The target is a HIT domain-containing protein from Planctomycetota: MAEADCPLCQAIAAGYAADTLVWEFPHSLAILGPWQYYHGYCVLISKTHARELNRLPAKVRRDYLEEMSVLADAVESAFAPRKLNIESLGNVVPHLHWHLFPRYETDADHLKAVWLALDAAERDPARKTALQTGLTPREVTIARLQAALRERIGS

The starting design is a 68-residue minibinder: MSKKSSKRREKKAREFYRETDKLMKALAKAKRKLAASGNNDPNSPESKEVAYLKSKIAKLVANFLISQ

Folding the sequences together gives this model.
């Protein structure tokens, strides 16, 4: 897929509003995802148009992986999840991105892959709405992540 | 049911690319109109249309990435 035809490249160039942008790293852009039932769910999007981690130049790859780790640390610090599910998929949009899904014991399905619940929700509008609805306003969640990132990166 | 789920995901992927292509073409047109206007006021109709389309593309992409 050419860069001009890549939706992720276009989204990066367009920029994200304050109700979505979490942090701009040197090699990636962190955004707050829409499925906030998983409190603090983020997507980290590579600024480099590449399909696979192993195709990145070595320094870019190391920095990109470190940025993912820094974001994960911020999510853990801010929200104390039971586990983080960190996933690199991209079957439909083959531009590198990470899903960071925090998992909590309050979620009855926390031992199963998130995609099982999301796929089932496509057949059930009420369940879909419930998974899209977080208990915390997006602005508050973003501010907490930004505070955690400032503390981590500032050190 | 597995086959129905796979077909639904393929249809959603095609719809996503159709919608993003439509929006990217509209944005290109809106950017040309803004440039031709020579207007630098961020509150002008041309500036607001560009900002609106950028926001729509970014939200559409963010929402779709989750369904992969």
């Amino acid at each position: 897929m050419a860069e001009a035809d890549c939706p992720l490249c276009q989204a990066i160039a367009a920029g994200y509003a304050a109700d979505t942008l979490v942090w701009e790293f040197p090699h990636s852009l962190a955004i707050l995802g829409p499925w906030q039932y998983y409190h603090g769910y983020c997507v980290l999007i590579s600024k480099t148009h590449a399909r696979e981690l192993n195709r990145l130049p070595a320094k870019v790859r190391r920095d990109y992986l470190e940025e993912m780790s820094v974001l994960a640390d911020a999510v853990e610090s801010a929200f104390a999840p039971r586990k983080l599910n960190i996933e690199s998929l991209g079957n439909v949009v083959p531009h590198l991105h990470w899903h960071l899904f925090p998992r909590y014991e309050t979620d009855a399905d926390h031992l199963k892959a998130v995609w099982l619940a999301l796929d089932a929700a496509e057949r059930d509008p009420a369940r879909k709405t419930a998974l899209q609805t977080g208990l915390t306003p997006r602005e508050v969640t973003i501010a907490r992540l930004q505070a955690a990132l400032r503390e981590r990166i500032g050190s | 049911m597995s086959k129905k789920s796979s077909k639904r995901r393929e249809k959603k992927a095609r719809e996503f690319y159709r919608e993003t292509d439509k929006l990217m073409k509209a944005l290109a047109k809106a950017k040309r109109k803004l440039a031709a206007s020579g207007n630098n006021d961020p509150n002008s109709p041309e500036s607001k249309e560009v900002a609106y389309l950028k926001s729509k593309i970014a939200k559409l992409v963010a929402n779709f990435l989750i369904s992969q």

The site includes a helical stretch of the target bearing Pro7, Leu8, Gln10, Ala11 and Ala14, loops bearing Tyr16, Pro34, Trp35, Val92 and Val93, and the acidic residues Asp119 and Glu122. The binder meets it with two helices and a C-terminal loop. All structures and binding effects here come from computation rather than experiment. Each mutant is made from, and compared with, the best design so far, called the parent.

## Mutant 1: Arg9Met, Ala62Asn, Ile66Pro

Together, Arg9Met, Ala62Asn and Ile66Pro leave computed binding about the same. In the binder's first helix, Met9 trades a salt bridge with target Asp119 for nonpolar contact with target Val92. In the second helix, Asn62 gains a hydrogen bond to target Tyr16. Pro66 keeps most of the isoleucine's packing, but its loop neighbour Leu65 loses a backbone hydrogen bond to target His99. Gains and losses may cancel, and the parent is kept.

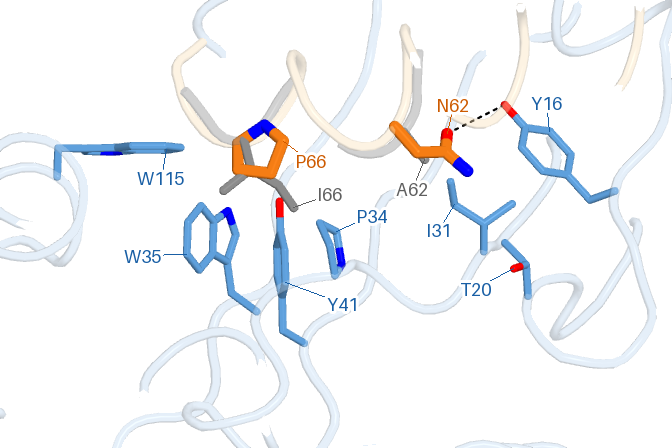
Ile66Pro and Ala62Asn near target Tyr16, Pro34 and Trp35, with old side chains in gray, new ones in orange and target residues in blue. Dashes in these pictures mark polar contacts in a single prediction; the discussion ignores those that don't recur across predictions.

## Mutant 2: Tyr17Leu, Asn63Asp, Ile66Glu

With Tyr17Leu, Asn63Asp and Ile66Glu, predicted affinity falls sharply. The parent's Tyr17, in the first helix, lies against target Met1, Pro7 and Val92 and hydrogen-bonds to the Val92 backbone, a bond that a leucine side chain cannot make. The other edits put negative charges at positions that touch target Pro34. The mutant cannot be placed reliably on the target, and no single edit can be blamed.

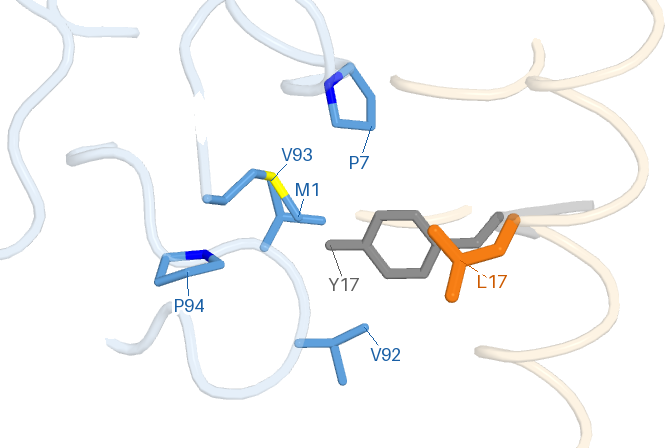
Tyr17Leu laid onto the parent's pose, beside target Met1, Pro7 and Val92.

## Mutant 3: Ala13Asn, Lys54His, Ile57Val

The combination of Ala13Asn, Lys54His and Ile57Val is predicted to be damaging. In the parent, Ala13 rests on target Val92, Lys54 meets target Ala14, and Ile57 grazes target Gln10 and Ala11. A polar amide beside the valine could be unfavorable, as could reduced reach from the second helix, but the mutant's placement is too uncertain to tell.

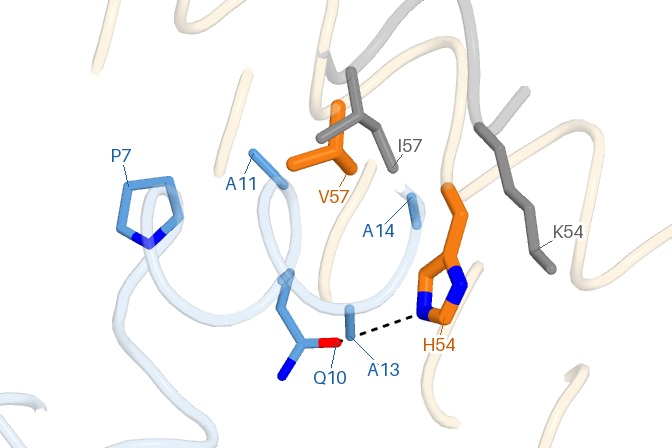
Lys54His and Ile57Val with target Gln10, Ala11 and Ala14.

## Mutant 4: Phe64Ile

Computed binding goes down with Phe64Ile. The parent's phenylalanine, at the start of the terminal loop, covers target Val92 and Val93. No dependable structure emerges for the mutant complex. Since isoleucine is also hydrophobic, the ring's size or flat shape probably matters here.

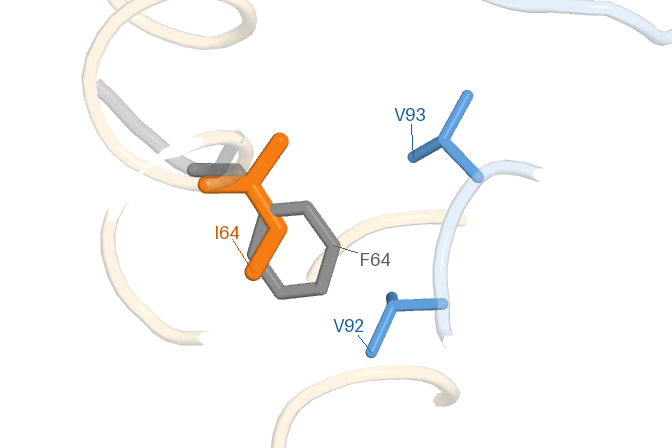
Phe64Ile beside target Val92 and Val93.

## Mutant 5: Ala58Val, Ile66Pro, Ser67His

The predicted effect of Ala58Val, Ile66Pro and Ser67His is positive, and this mutant becomes the parent. Binder Val58 keeps the alanine's contact with target Tyr16 and also reaches target Ala11. Where binder Ser67 only brushed target Trp115, His67 lies against target Glu122 and hydrogen-bonds to it. Binder Pro66 retains contact with target Pro34, Trp35 and Tyr41. Fuller packing and the new polar contact are both plausible contributors, though the edits are not tested separately.

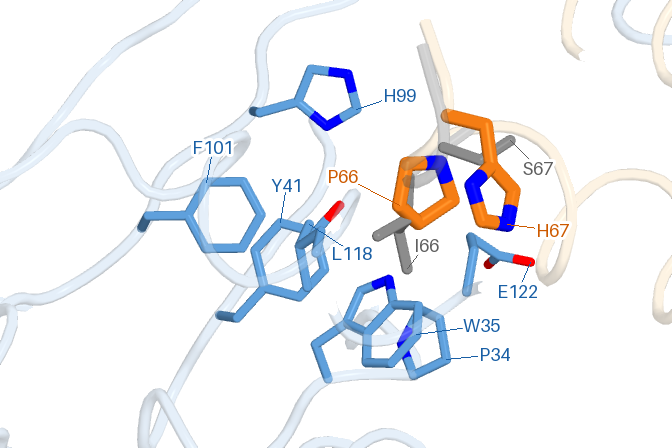
Ile66Pro and Ser67His among target Pro34, Trp35, Tyr41 and Glu122.

## Mutant 6: Val61Ala

Val61Ala is predicted to be severely damaging. From the binder's second helix, Val61 nestles against target Pro7, Leu8 and Ala11. Removing its two methyl groups probably leaves a gap over this nonpolar patch, and the model no longer settles on a trustworthy binding arrangement.

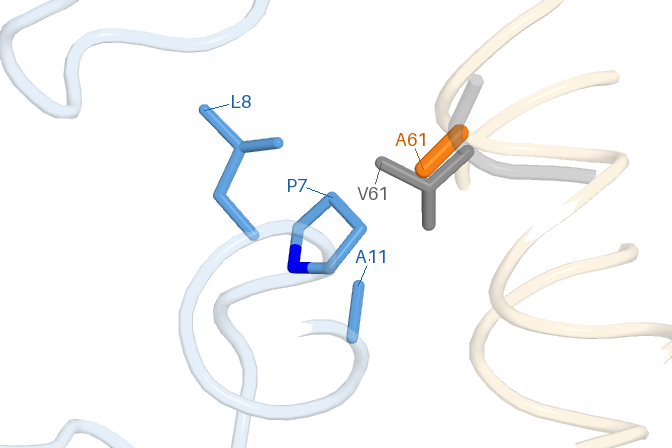
Val61Ala facing target Pro7, Leu8 and Ala11.

## Mutant 7: Leu65Ala

Predicted affinity rises with Leu65Ala, and the edit is carried forward. The leucine packed against target Leu8 and His97, whereas alanine only skims target His99 and Trp115. Binder Ser5 gains a hydrogen bond to target Asp119, while binder Gln68 loses its packing and hydrogen bond with target Val92. These changes, mostly losses, do not readily explain the improvement.

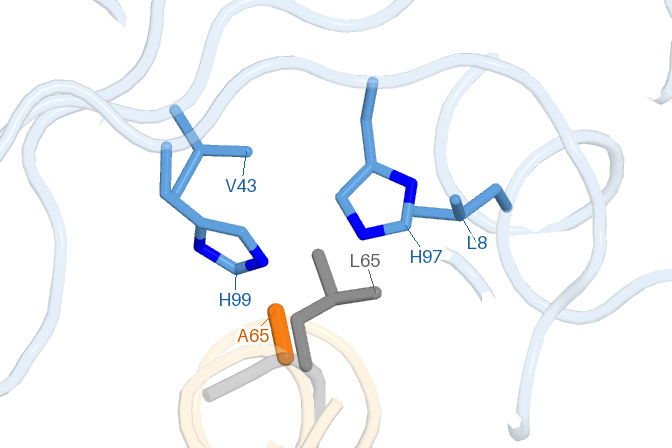
Leu65Ala with target Leu8, His97 and His99.

## Mutant 8: Val58Ile

Val58Ile has a negative predicted effect. The longer side chain still meets target Tyr16 but loses target Ala11. Nearby, binder Val61 also loses that alanine and binder Ile57 loses target Gln10, and the hydrogen bond from binder Ser5 disappears. A new contact between binder Pro66 and target His99 apparently does not compensate. The extra carbon may stop the second helix from sitting closely.

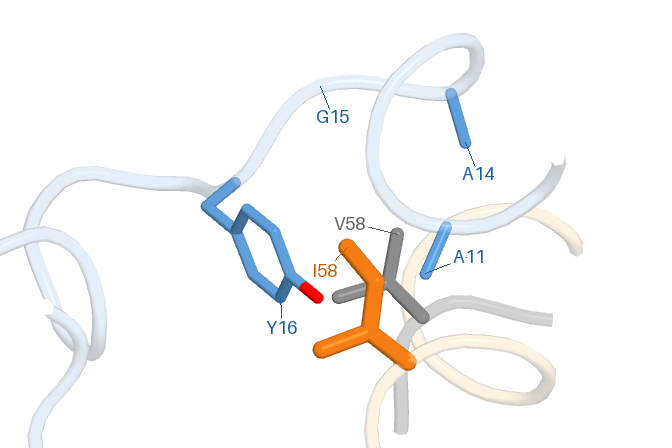
Val58Ile next to target Ala11, Ala14 and Tyr16.

## Mutant 9: Ala62Thr

With Ala62Thr, computed binding goes up, giving a new parent. Alanine at this second-helix position lightly touches target Ile31 and Pro34, and threonine adds an equally light touch on target Tyr16. It may fill the space a little better, but the contacts offer no firm explanation.

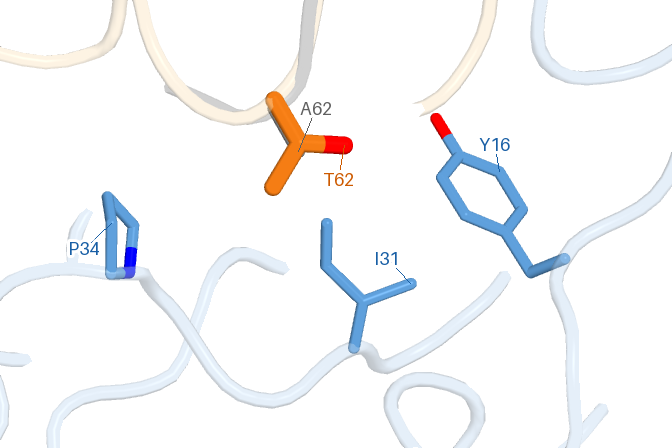
Ala62Thr near target Tyr16, Ile31 and Pro34.

## Mutant 10: Phe16His

Phe16His makes predicted affinity fall steeply. The parent's Phe16 extends from the first helix to target Pro7 and Val93, linking the helical stretch of the site to a loop. Histidine keeps a ring but is smaller and more polar, which likely suits these hydrocarbon partners poorly. The mutant's own contacts cannot be assigned with confidence.

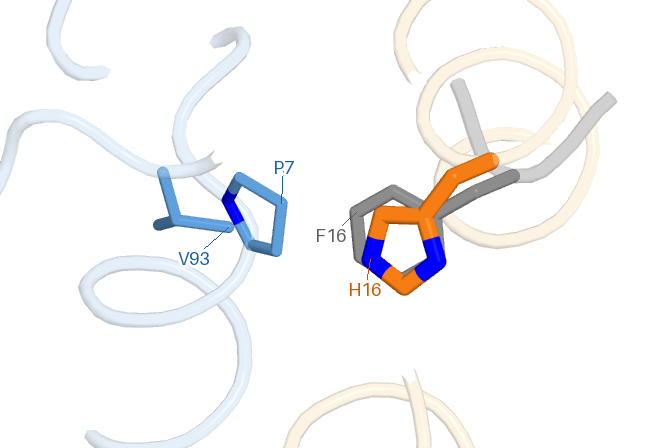
Phe16His with target Pro7 and Val93.

## Mutant 11: Pro66Arg

The predicted effect of Pro66Arg is strongly negative. In the current parent, this loop proline sits against target Trp35 and Trp115. A long, positively charged side chain may be hard to accommodate there, although the mutant yields no reliable complex in which to check this.

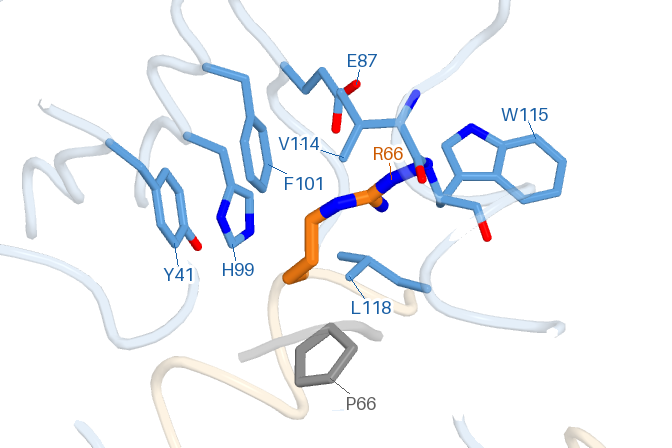
Pro66Arg amid target Tyr41, Glu87, His99 and Trp115.

## Mutant 12: Met24Gln, Ala65Leu, Pro66Ile

Met24Gln, Ala65Leu and Pro66Ile are predicted to be tolerated as a set, and the parent stays. Binder Gln24 keeps the methionine's contact with target Gln10 but loses target Pro7. The two restored loop residues pack more widely, Leu65 against target Leu8, Val93 and His97, and Ile66 against target Trp35, Trp115 and Leu118. Binder Thr62 also gains a hydrogen bond to target Tyr16. A busier interface thus need not mean higher predicted affinity.

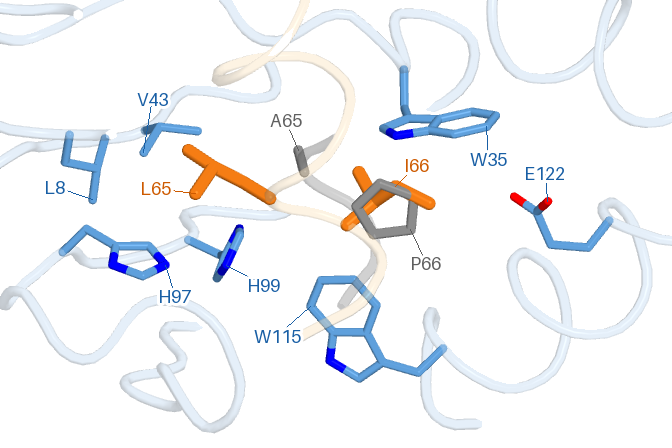
Pro66Ile and Ala65Leu with target Leu8, Trp35, His97 and Trp115.

## Mutant 13: Phe16Met

Computed binding goes down sharply with Phe16Met. Methionine holds on to target Pro7 but loses target Val93, and the binder shifts. It gains contacts with target Gln10, Ala11 and Ala14, while binder Ala13 comes away from target Val92. Taken with the histidine result, this suggests that position 16 needs a broad, nonpolar ring to span both parts of the site.

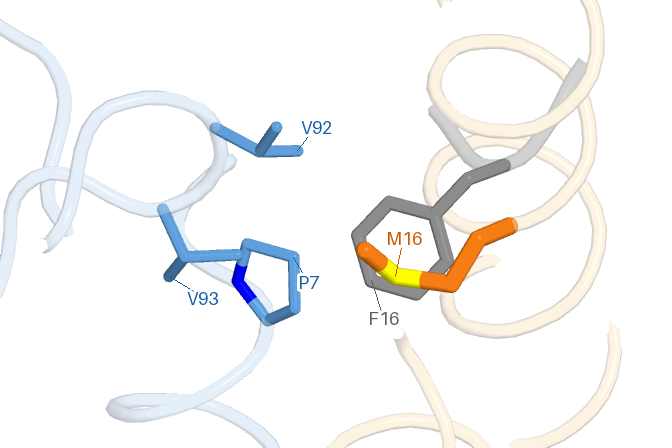
Phe16Met beside target Pro7, Val92 and Val93.

## Mutant 14: Thr62Asp

Thr62Asp is predicted to be highly damaging. Like threonine, aspartate makes only glancing contacts, now with target Ile31, Leu32 and Pro34. The likely cost is placing a carboxylate, which prefers water or polar partners, beside nonpolar residues. The similarly sized but neutral asparagine was tolerated among the edits of mutant 1, which also points to charge.

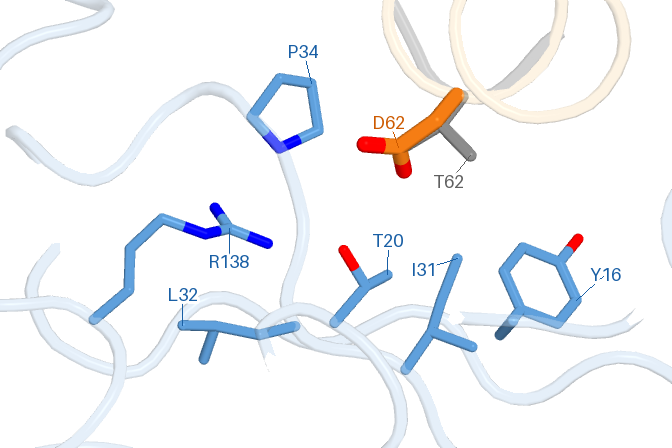
Thr62Asp near target Tyr16, Ile31, Leu32 and Pro34.

## Mutant 15: Thr20Ser

Predicted affinity holds about steady with Thr20Ser, and the edit is not kept. Both side chains reach just far enough from the first helix to graze target Pro7, so the threonine's methyl group seems to contribute little.

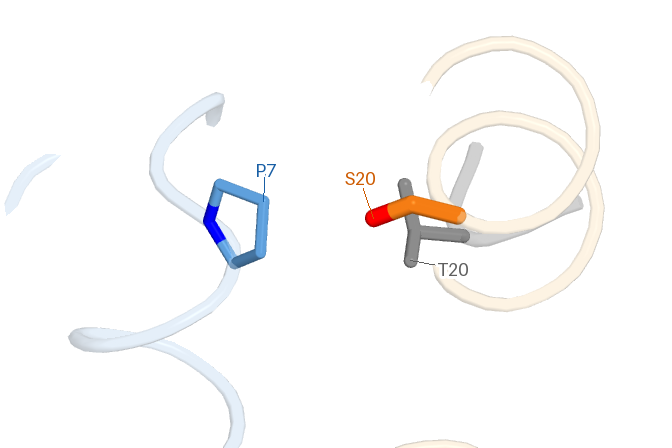
Thr20Ser next to target Pro7.

## Mutant 16: Pro66Glu

Pro66Glu has a roughly neutral predicted effect, leaving the parent in place. Glutamate gives up the packing against target Trp35 and Trp115 and lies loosely by target Gly90 to Val93, His97 and His99. Binder His67 picks up contact with target Trp115, so the loop may compensate by rearranging. Charge as such is evidently allowed here, and arginine's problem may be its sign or its bulk.

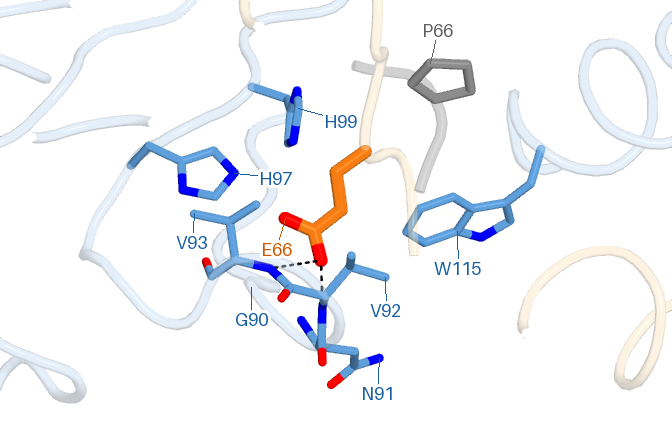
Pro66Glu with target Gly90 to Val93, His97, His99 and Trp115.

## Mutant 17: Tyr17Ala

With Tyr17Ala, predicted affinity falls a long way. The parent's tyrosine packs against target Pro7 and Val92 and hydrogen-bonds to the backbone of the latter. Alanine makes no consistent contact with the target, and binder Ile57 also loses target Gln10. Ring and hydroxyl go together, so either loss could matter.

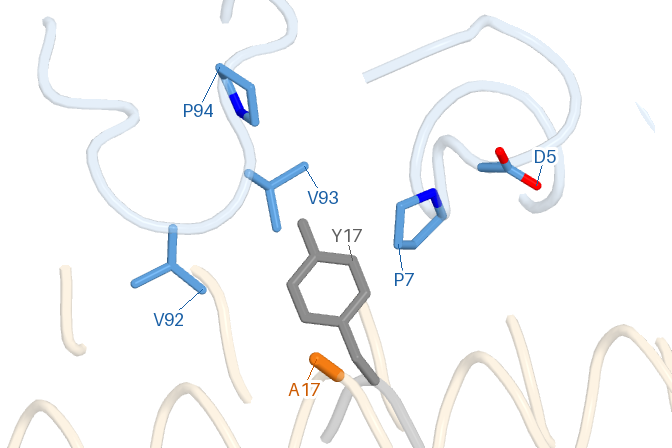
Tyr17Ala facing target Pro7, Val92 and Pro94.

## Mutant 18: Tyr17Gln

Tyr17Gln has a large negative predicted effect. Glutamine can form hydrogen bonds, yet here it merely brushes target Val92, and binder Val61 loses target Ala11. New contacts elsewhere, including binder Phe16 with target Val92, do not make up the difference. The tyrosine ring probably both supplies packing and holds the hydroxyl within reach of the target backbone.

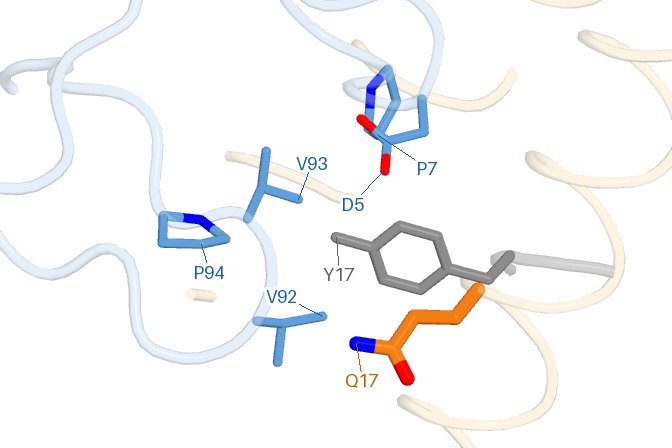
Tyr17Gln alongside target Pro7, Val92 and Val93.

## Mutant 19: Met24Val

Met24Val is predicted to be advantageous and is kept. Methionine at this first-helix position touches target Pro7 and Gln10, while valine retains only Gln10. A compact side chain has less flexibility to lose on binding, which may help, but the contacts alone do not account for the gain.

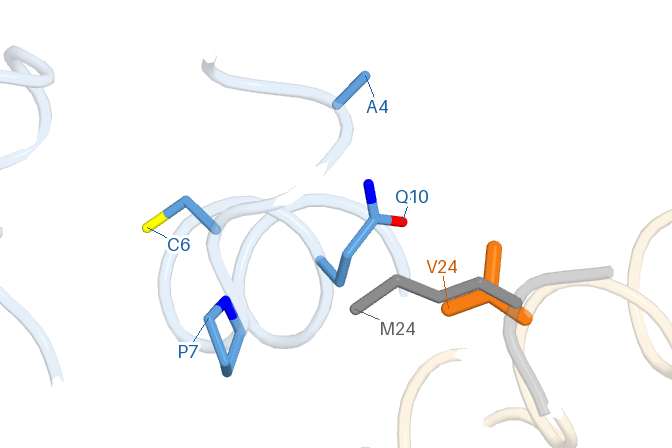
Met24Val near target Pro7 and Gln10.

## The resulting design and what the site favors

Mutant 19 is the best design overall: MSKKSSKRREKKAREFYRETDKLVKALAKAKRKLAASGNNDPNSPESKEVAYLKSKIVKLVTNFAPHQ

It carries Met24Val, Ala58Val, Ala62Thr, Leu65Ala, Ile66Pro and Ser67His. Its computed binding is far better than that of the starting design, and its interface is predicted with confidence.

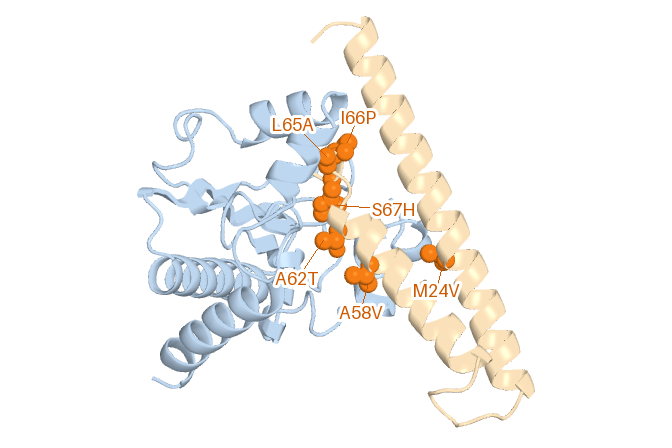
The whole final complex, with the target in pale blue, the binder in pale orange and side chains that differ from the start as orange spheres.

The predictions favor a binder that closely covers the nonpolar surface formed by target Pro7, Leu8, Ala11, Val92 and Val93. Binder positions 16, 17 and 61 carry this interface: a phenylalanine spanning target Pro7 and Val93, a tyrosine that packs and hydrogen-bonds to the target Val92 backbone, and a valine seated on the target helix. Binder Phe64 adds a further ring against target Val92. Salt bridges from binder Arg9 and Lys12 to target Asp119 and Glu122 accompany this core, though neither is tested alone.

Around the core, the predictions favor compact binder side chains: valine at 24 and 58, threonine at 62 and alanine at 65. Position 20 accepts serine, and position 66 accepts proline, isoleucine or glutamate in at least some backgrounds. The changes to avoid are replacing the aromatic residues at 16, 17 or 64 with the smaller side chains tried here, shrinking Val61, enlarging Val58 to isoleucine, and introducing aspartate at 62 or arginine at 66.